Nanobody design against TsaE

The target is tRNA threonylcarbamoyladenosine biosynthesis protein TsaE from a Chlamydiota bacterium: MIMKSYELNSVEETLSFGQDLAKQLPEGSILCFEGDLASGKTTMIKGIVSGMMDYPQDQVNSPTFVYLNIYEGDRIVYHFDLYRLEDPDEFLAMGFDELLDEGGVTCCIEWPERMAPYLPKPYIKVKLEHLGENRRLVTVLECGHEKI

The starting nanobody, numbered sequentially along its chain: QVQLVESGGGSVQAGGSLRLSCAASGRYRRILLAAWFRQAPGKERENVAVINLLGGNTYYAESVKGRFTISRDNAKNTVYLQMNSLKPEDTAVYYCAASNSVFQDPDGSGVFAYWGQGTQVTVSS

Backbone model:
């Protein structure tokens, strides 16, 4: 998967993009979401989960003060929100690296820079940028491969 | 779903010890936090101890720190609360709780999805 950029013009388009992206993901993909607060990261993760399994969308969220949610259906998604993680070593101390090392499970990581020294490769970067109003630019890039 | 069953409650004199157990069963994939709560008559339910089942980190309420120990036996899917130096103030119904989320606050301010039925602990003077 090579770098591609798309304009998204609504919440509905962000959800649909996530659903379509989910159909293209290899098993065990690690997705790293970059973007400011309210850029649509969690909305896209809702789309991804709904594209992978029958799961209630209203239960895919990033509640304040939660580091990790697990969504289980026919497939499994690990959803990390590391916004409040101050020390990357805490990621290891909580045992979260074991979940990344399992393989075969899709991981969606919000605020991946908070764990930067421990971010495994390869991963898929999903960058969301505001374009004003309800418009967003999403860029999808494969990172950390030895050969391109 | 996950089913939680507490055991080990009972009556003991002040200064004594009890060990509570919480066995998990049923169909589940991953439980990440386990906790003990207690509720004394006429009081709000309060968090006593929390354990992260991945990393093993623990949290204790100030009122029990140094006296109570939470632990896990992974092979048995069981969580324990060792209660030493018991005081009459520790008299309560003790509840086991579990979550498939990991909360950022160590004091257990998150919402636990699974609950046991409770076991009575009575500490007499």
């Amino acid at each position: 998967m090579i770098m591609k950029s798309y304009e998204l013009n609504s919440v509905e388009e962000t959800l649909s993009f996530g659903q379509d992206l989910a159909k293209q993901l290899p098993e065990g993909s690690i997705l790293c979401f970059e973007g400011d607060l309210a850029s649509g990261k969690t909305t896209m993760i809702k789309g991804i989960v709904s594209g992978m399994m029958d799961y209630p969308q209203d239960q895919v969220n990033s509640p304040t003060f939660v580091y990790l949610n697990i969504y289980e259906g026919d497939r499994i998604v690990y959803h990390f929100d590391l916004y409040r993680l101050e020390d990357p070593d805490e990621f290891l101390a909580m045992g979260f690296d074991e979940l990344l090392d399992e393989g075969g499970v899709t991981c969606c990581i919000e605020w991946p820079e908070r764990m930067a020294p421990y971010l495994p490769k390869p991963y898929i970067k999903v960058k969301l940028e505001h374009l004003g109003e309800n418009r967003r630019l999403v860029t999808v890039l494969e990172c950390g491969h030895e050969k391109i | 779903q996950v089913q939680l069953v507490e055991s080990g409650g009972g009556s003991v004199q002040a200064g004594g010890s009890l060990r509570l157990s919480c066995a998990a069963s049923g169909r589940y994939r991953r439980i990440l936090l386990a906790a003990w709560f207690r509720q004394a008559p006429g009081k709000e339910r309060e968090n006593v101890a929390v354990i992260n089942l991945l990393g093993g980190n623990t949290y204790y309420a100030e009122s029990v720190k140094g006296r109570f120990t939470i632990s896990r036996d992974n092979a048995k899917n069981t969580v324990y609360l060792q209660m030493n130096s018991l005081k009459p103030e520790d008299t309560a119904v003790y509840y086991c709780a579990a979550s498939n989320s990991v909360f950022q606050d160590p004091d257990g301010s998150g919402v636990f999805a699974y609950w046991g039925q409770g076991t009575q602990v009575t500490v007499s003077s």

Every structure and effect here is predicted, and none is measured.

1. Q: The starting nanobody is the first template, the design to beat. Its R29 contacts target E72, R30 meets target I70 and E102, and Q104 lies along target F65, V66, Y67 and R84. What does R29V+R30K+Q104L do?
A: By the model, the mutant is far less likely to bind. It has no reliable pose, and no single substitution can be blamed.

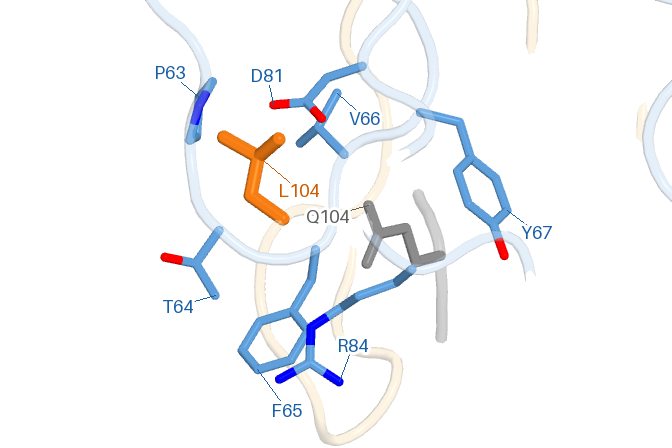
Q104L overlaid on the template's pose near target F65, Y67 and R84, with the old side chain gray, the new orange and target residues blue. In every panel, a dashed line is a polar contact in that particular model; the text follows the consensus of the predictions, so the two can differ.

2. Q: Binder N100, in CDR3, only grazes the target strand at L68, N69 and I70. What about N100Q?
A: The model rates binding more likely, and this becomes the template. Q100 pairs its backbone with target I70 and hydrogen-bonds to E72, probably helped by its longer amide side chain. Binder R29 also gains contacts with target E72, I76 and E102.

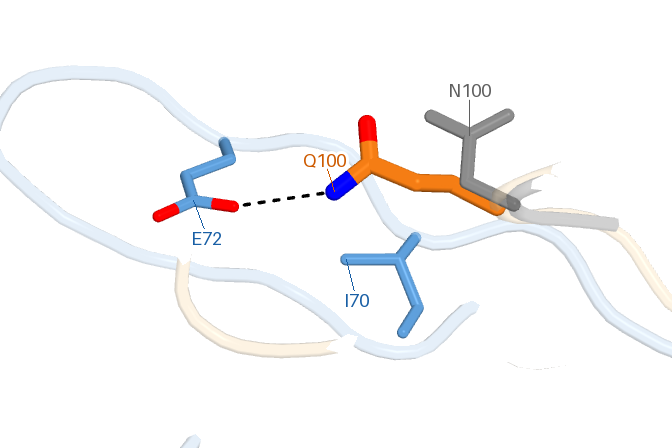
N100Q with target I70 and E72.

3. Q: Binder Q104 pairs backbones with target F65 and rests on Y67 and R84, while binder D105 skims F65. How does Q104M+D105Y fare?
A: Predicted binding becomes far less likely. Both positions become more hydrophobic, but without a dependable pose the cause stays open.

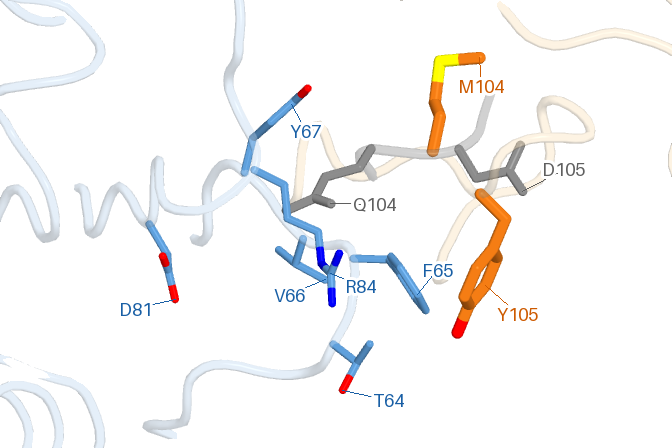
Q104M+D105Y overlaid on the template's pose near target F65, Y67 and R84.

4. Q: Binder Y28 brushes target E72. Binder R30 lies on target I70 and L99, hydrogen-bonds to Y78 and forms salt bridges with E98 and E102. What follows from Y28H+R30I+Q104W, which also changes the contact with target F65?
A: The modelled chance of binding drops steeply, and no convincing pose emerges. Isoleucine cannot form salt bridges, which may contribute.

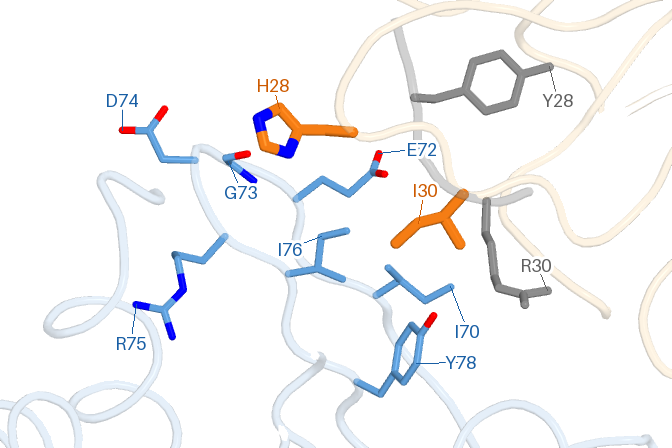
R30I and Y28H near target I70, E72 and Y78.

5. Q: R30F+L54V+F103D replaces the same arginine, the CDR2 leucine on target G95, F96 and L99, and a phenylalanine that hardly meets target F65, V66 and Y67. What is the effect?
A: This mutant is much less likely to bind, says the model, which cannot place it with confidence. Lost charge at 30, reduced nonpolar reach at 54 or added charge at 103 could each matter.

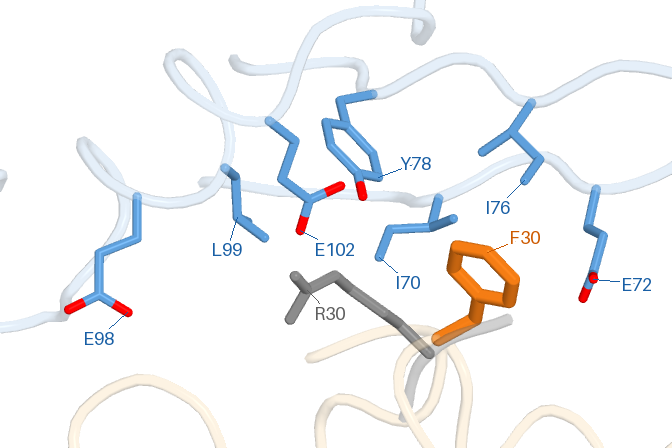
R30F near target I70, Y78, E98 and E102.

6. Q: Binder R29 contacts target E72, I76 and E102, S101 hydrogen-bonds to target N69, and F103 makes only glancing contact. How about R29N+S101F+F103W?
A: The model finds binding far less likely and offers no trustworthy pose. Large rings may crowd the target strand, though the lost polar contacts could equally be responsible.

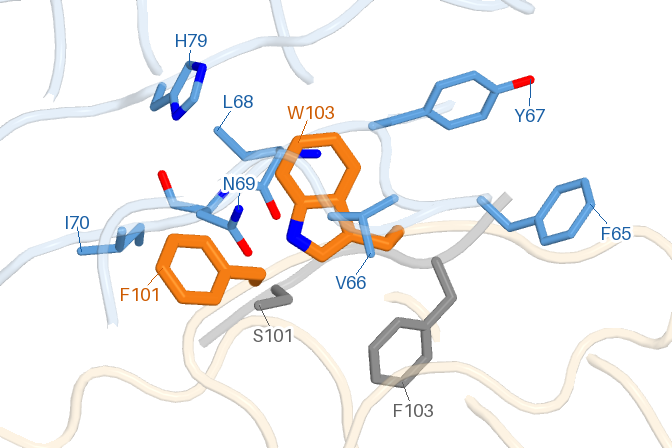
F103W and S101F overlaid on the template's pose along target F65 to I70.

7. Q: Binder Q104 rests against target F65, Y67 and R84. What does Q104L do alone?
A: It leaves the nanobody far less likely to bind, by the model, with no settled pose. Leucine is similar in size but lacks the amide, a swap this template apparently does not tolerate.

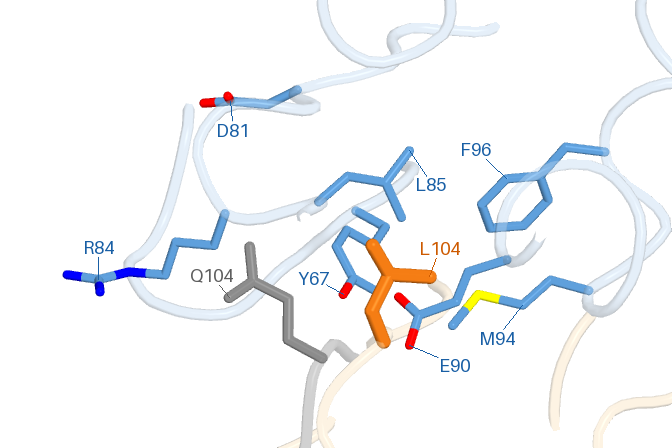
Q104L overlaid on the template's pose near target Y67, D81 and R84.

8. Q: What if Q104G removes the side chain that meets target F65, Y67 and R84?
A: Again the predicted likelihood of binding falls sharply, and the pose is uncertain. Glycine can still make backbone hydrogen bonds, so lost packing or added loop flexibility is a plausible cause.

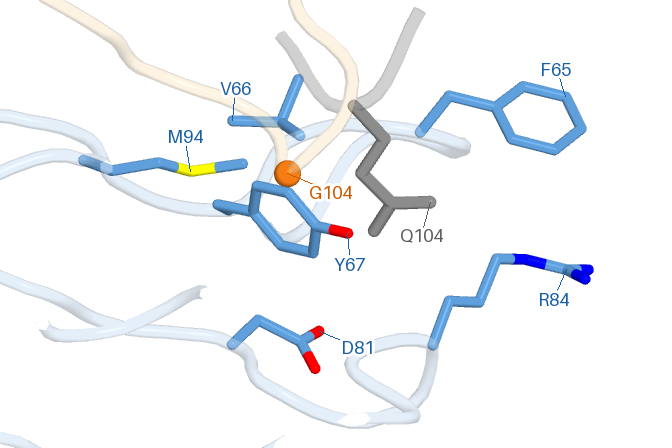
Q104G overlaid on the template's pose near target F65, Y67 and R84.

9. Q: Binder N52, in CDR2, hydrogen-bonds to the backbone of target M94. What does N52S change?
A: The mutant is less likely to bind, by the model. S52 holds no steady contact, perhaps because it is too short. The backbone bond from binder G55 to target M94 also goes, as does the salt bridge from binder R29 to target E102, although R29 now packs on E72.

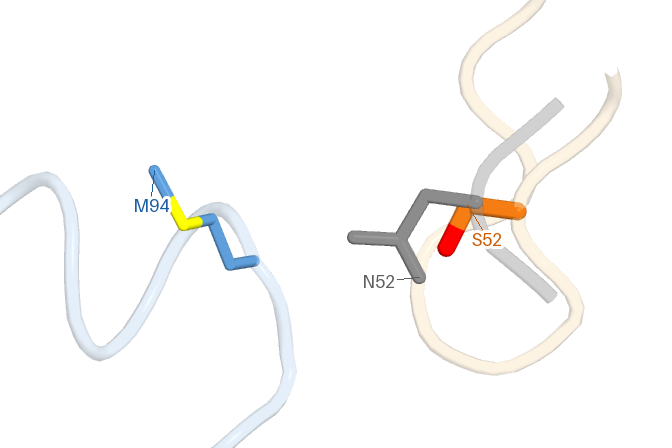
N52S with target M94.

10. Q: How does N52R, at the same contact with target M94, compare with the template?
A: Binding is far less likely in the prediction, which gives no reliable pose. A long, charged side chain may not fit beside the end of this target helix.

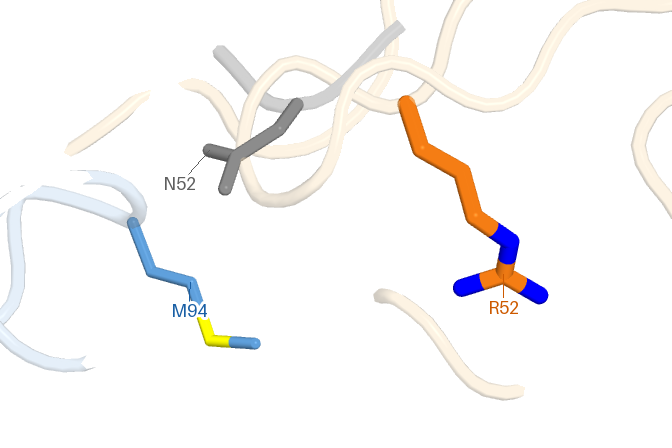
N52R with target M94.

11. Q: Binder R30 contacts target I70, Y78, L99, E98 and E102, G55 pairs backbones with target M94, and F103 skims the target. What comes of R30K+G55S+F103P?
A: The model judges it more likely to bind, making it the new template. K30 keeps the salt bridge to target E102, packs on I70 and Y78, and bonds through its backbone to E72. S55 rests on target M94, and binder N57 gains a hydrogen bond to the backbone of target A93, while binder R29 loses target I76 and E102. P103 still makes little contact but may stiffen CDR3. The credit cannot be divided.

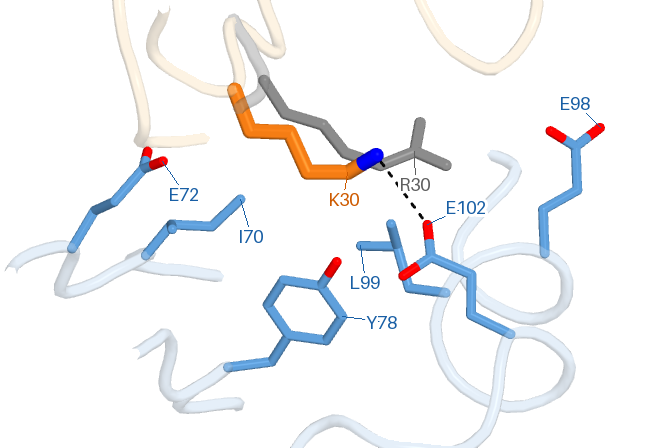
R30K with target I70, E72, Y78 and E102.

12. Q: Binder N57 now bonds to the backbone of target A93, and Q104 lies on target F65 and Y67. What does N57K+Q104L give?
A: A mutant far less likely to bind, according to the model. L104 keeps those contacts and adds target R84, but K57 only brushes target E90 and A93. Binder K30 also leaves target Y78. Losing the N57 bond may hurt, though binder S55 now bonds to A93 and neither substitution is isolated.

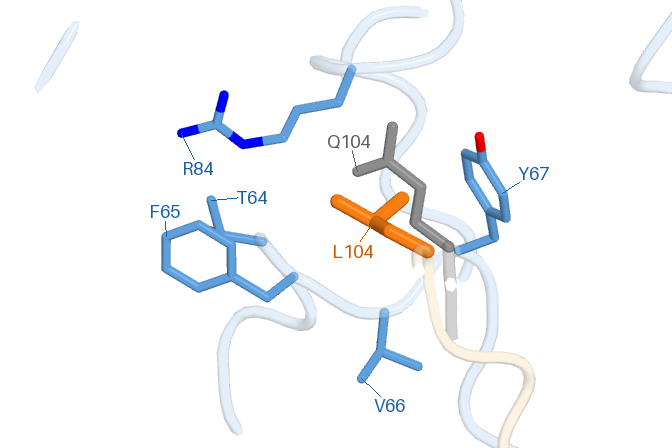
Q104L with target F65, Y67 and R84.

13. Q: Binder K30 forms a salt bridge with target E102, N52 bonds to target M94, and S101 to target N69. How does K30R+N52G+S101A do?
A: Its modelled chance of binding is much lower. R30 keeps the salt bridge but loses the backbone bond to target E72. G52 has no stable contact, A101 merely packs on target N69, and binder N57 releases target A93. The combined loss of hydrogen bonds probably costs it.

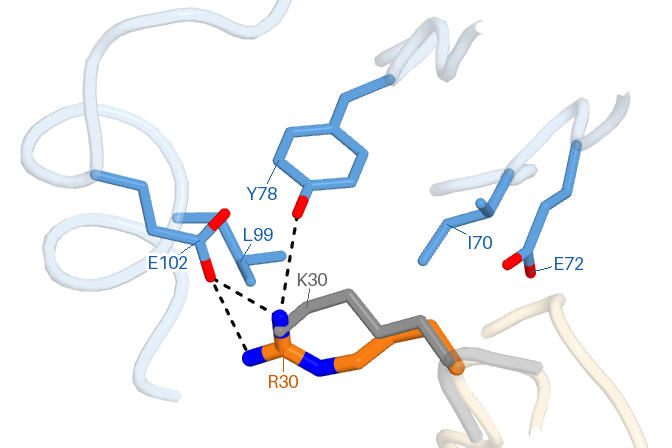
K30R with target I70, Y78 and E102.

14. Q: Binder L32 sits on target L68 and I70, and Q104 on target F65 and Y67. What happens with L32A+Q104L?
A: Binding becomes more likely, by the model, and both substitutions enter the template. A32 only grazes target I70. L104 keeps the backbone pairing with target F65 and packs on F65, V66, Y67 and R84, while binder L54 regains target F96. Since Q104L fared badly in other settings, the smaller residue at 32 may let the loops settle differently, but L32A is not tested alone.

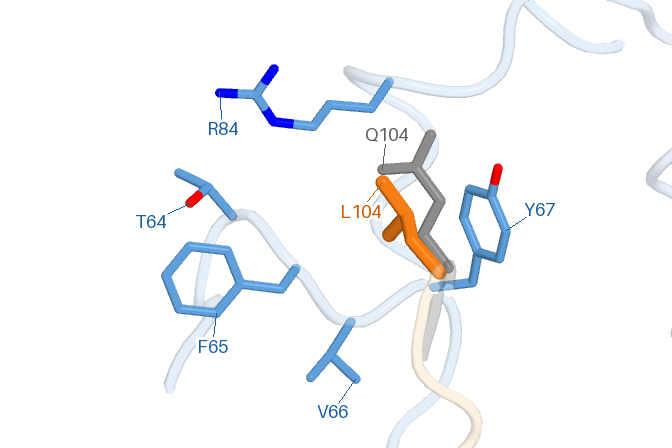
Q104L with target F65, V66, Y67 and R84.

15. Q: Binder N52 still bonds to the backbone of target M94. What does N52S do in this template?
A: The mutant is about as likely to bind, by the model, so the template stays. S52 scarcely reaches target M94, and binder L54 loses target G95. Contacts acquired since trial 9 may make the N52 bond less necessary.

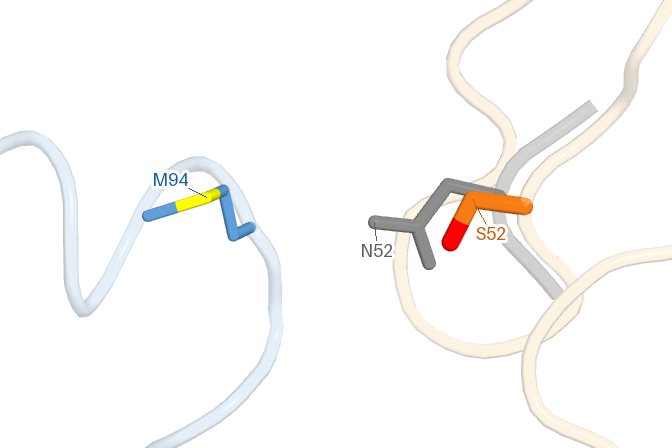
N52S with target M94.

16. Q: Binder R29 and V111 lightly touch target E72 and V66, respectively, and S101 bonds to target N69. What is the result of R29V+S101A+V111N?
A: The model makes this one less likely to bind. V29 bonds through its backbone to target E72, N111 has no lasting contact, and A101 packs on target N69 without a hydrogen bond. The missing hydroxyl is a suspect, as in trial 13, but is never isolated.

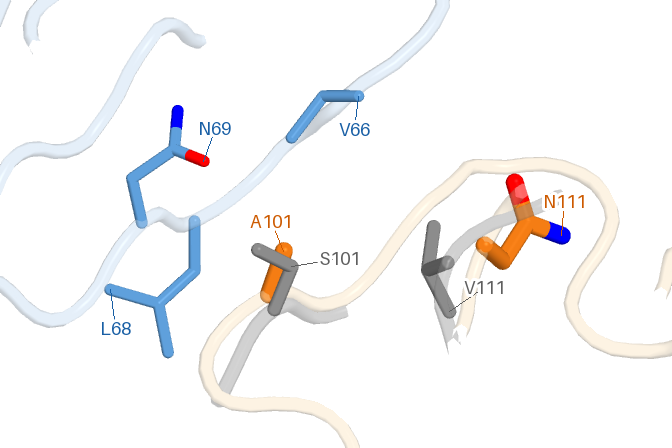
S101A and V111N with target V66, L68 and N69.

17. Q: Binder K30 lies on target I70, I76 and Y78 and pairs its charge with E102, while S55 rests on target M94. Where does K30F+S55Y lead?
A: To a design far less likely to bind in the model, with no credible pose. Phenylalanine cannot keep the salt bridge, and tyrosine may be too bulky beside M94.

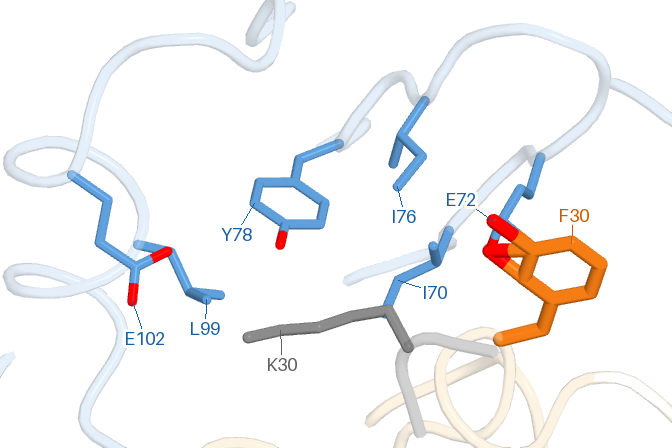
K30F near target I70, I76, Y78 and E102.

The best design is mutant 14, which the model finds far more likely to bind than the start and places with confidence. It carries R30K+L32A+G55S+N100Q+F103P+Q104L: QVQLVESGGGSVQAGGSLRLSCAASGRYRKIALAAWFRQAPGKERENVAVINLLSGNTYYAESVKGRFTISRDNAKNTVYLQMNSLKPEDTAVYYCAASQSVPLDPDGSGVFAYWGQGTQVTVSS

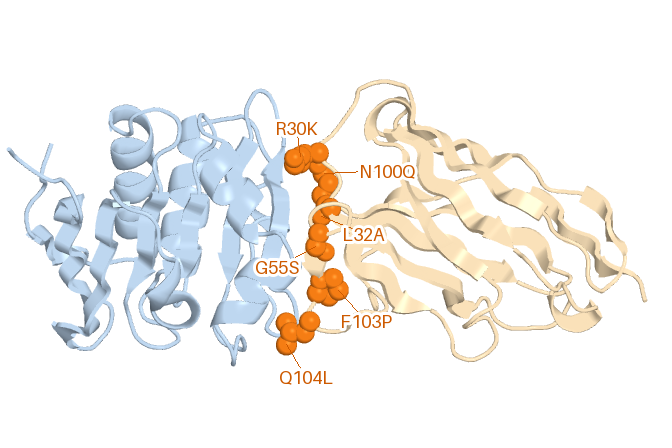
The final complex, with the target pale blue, the binder pale orange and side chains that differ from the start as orange spheres.

The predictions favor a CDR3 that pairs its backbone with the target from F65 to I70. Along that stretch, they favor binder Q100 reaching target E72, a small hydrogen-bonding S101 at target N69, and nonpolar V102 on target L68 and F96. Leucine at binder 104 covers target F65, V66, Y67 and R84, but improves the design only in the mutant that also has A32. Glutamine is preferred in the earlier settings.

In CDR1, the predictions favor a long, positive side chain at 30, which can lie across target I70 and still reach E102. In CDR2, they favor nonpolar L54 on target G95, F96 and L99, with small polar residues at 52, 55 and 57 beside target A93 and M94. Asparagine is the safer choice at 52, although serine is tolerated in the final template.

The predictions argue against arginine at binder 52 and glycine at 104. They also disfavor every mutant that removes the charge at 30, replaces S101, or puts lysine at 57 or tyrosine at 55, though these changes always come with other substitutions.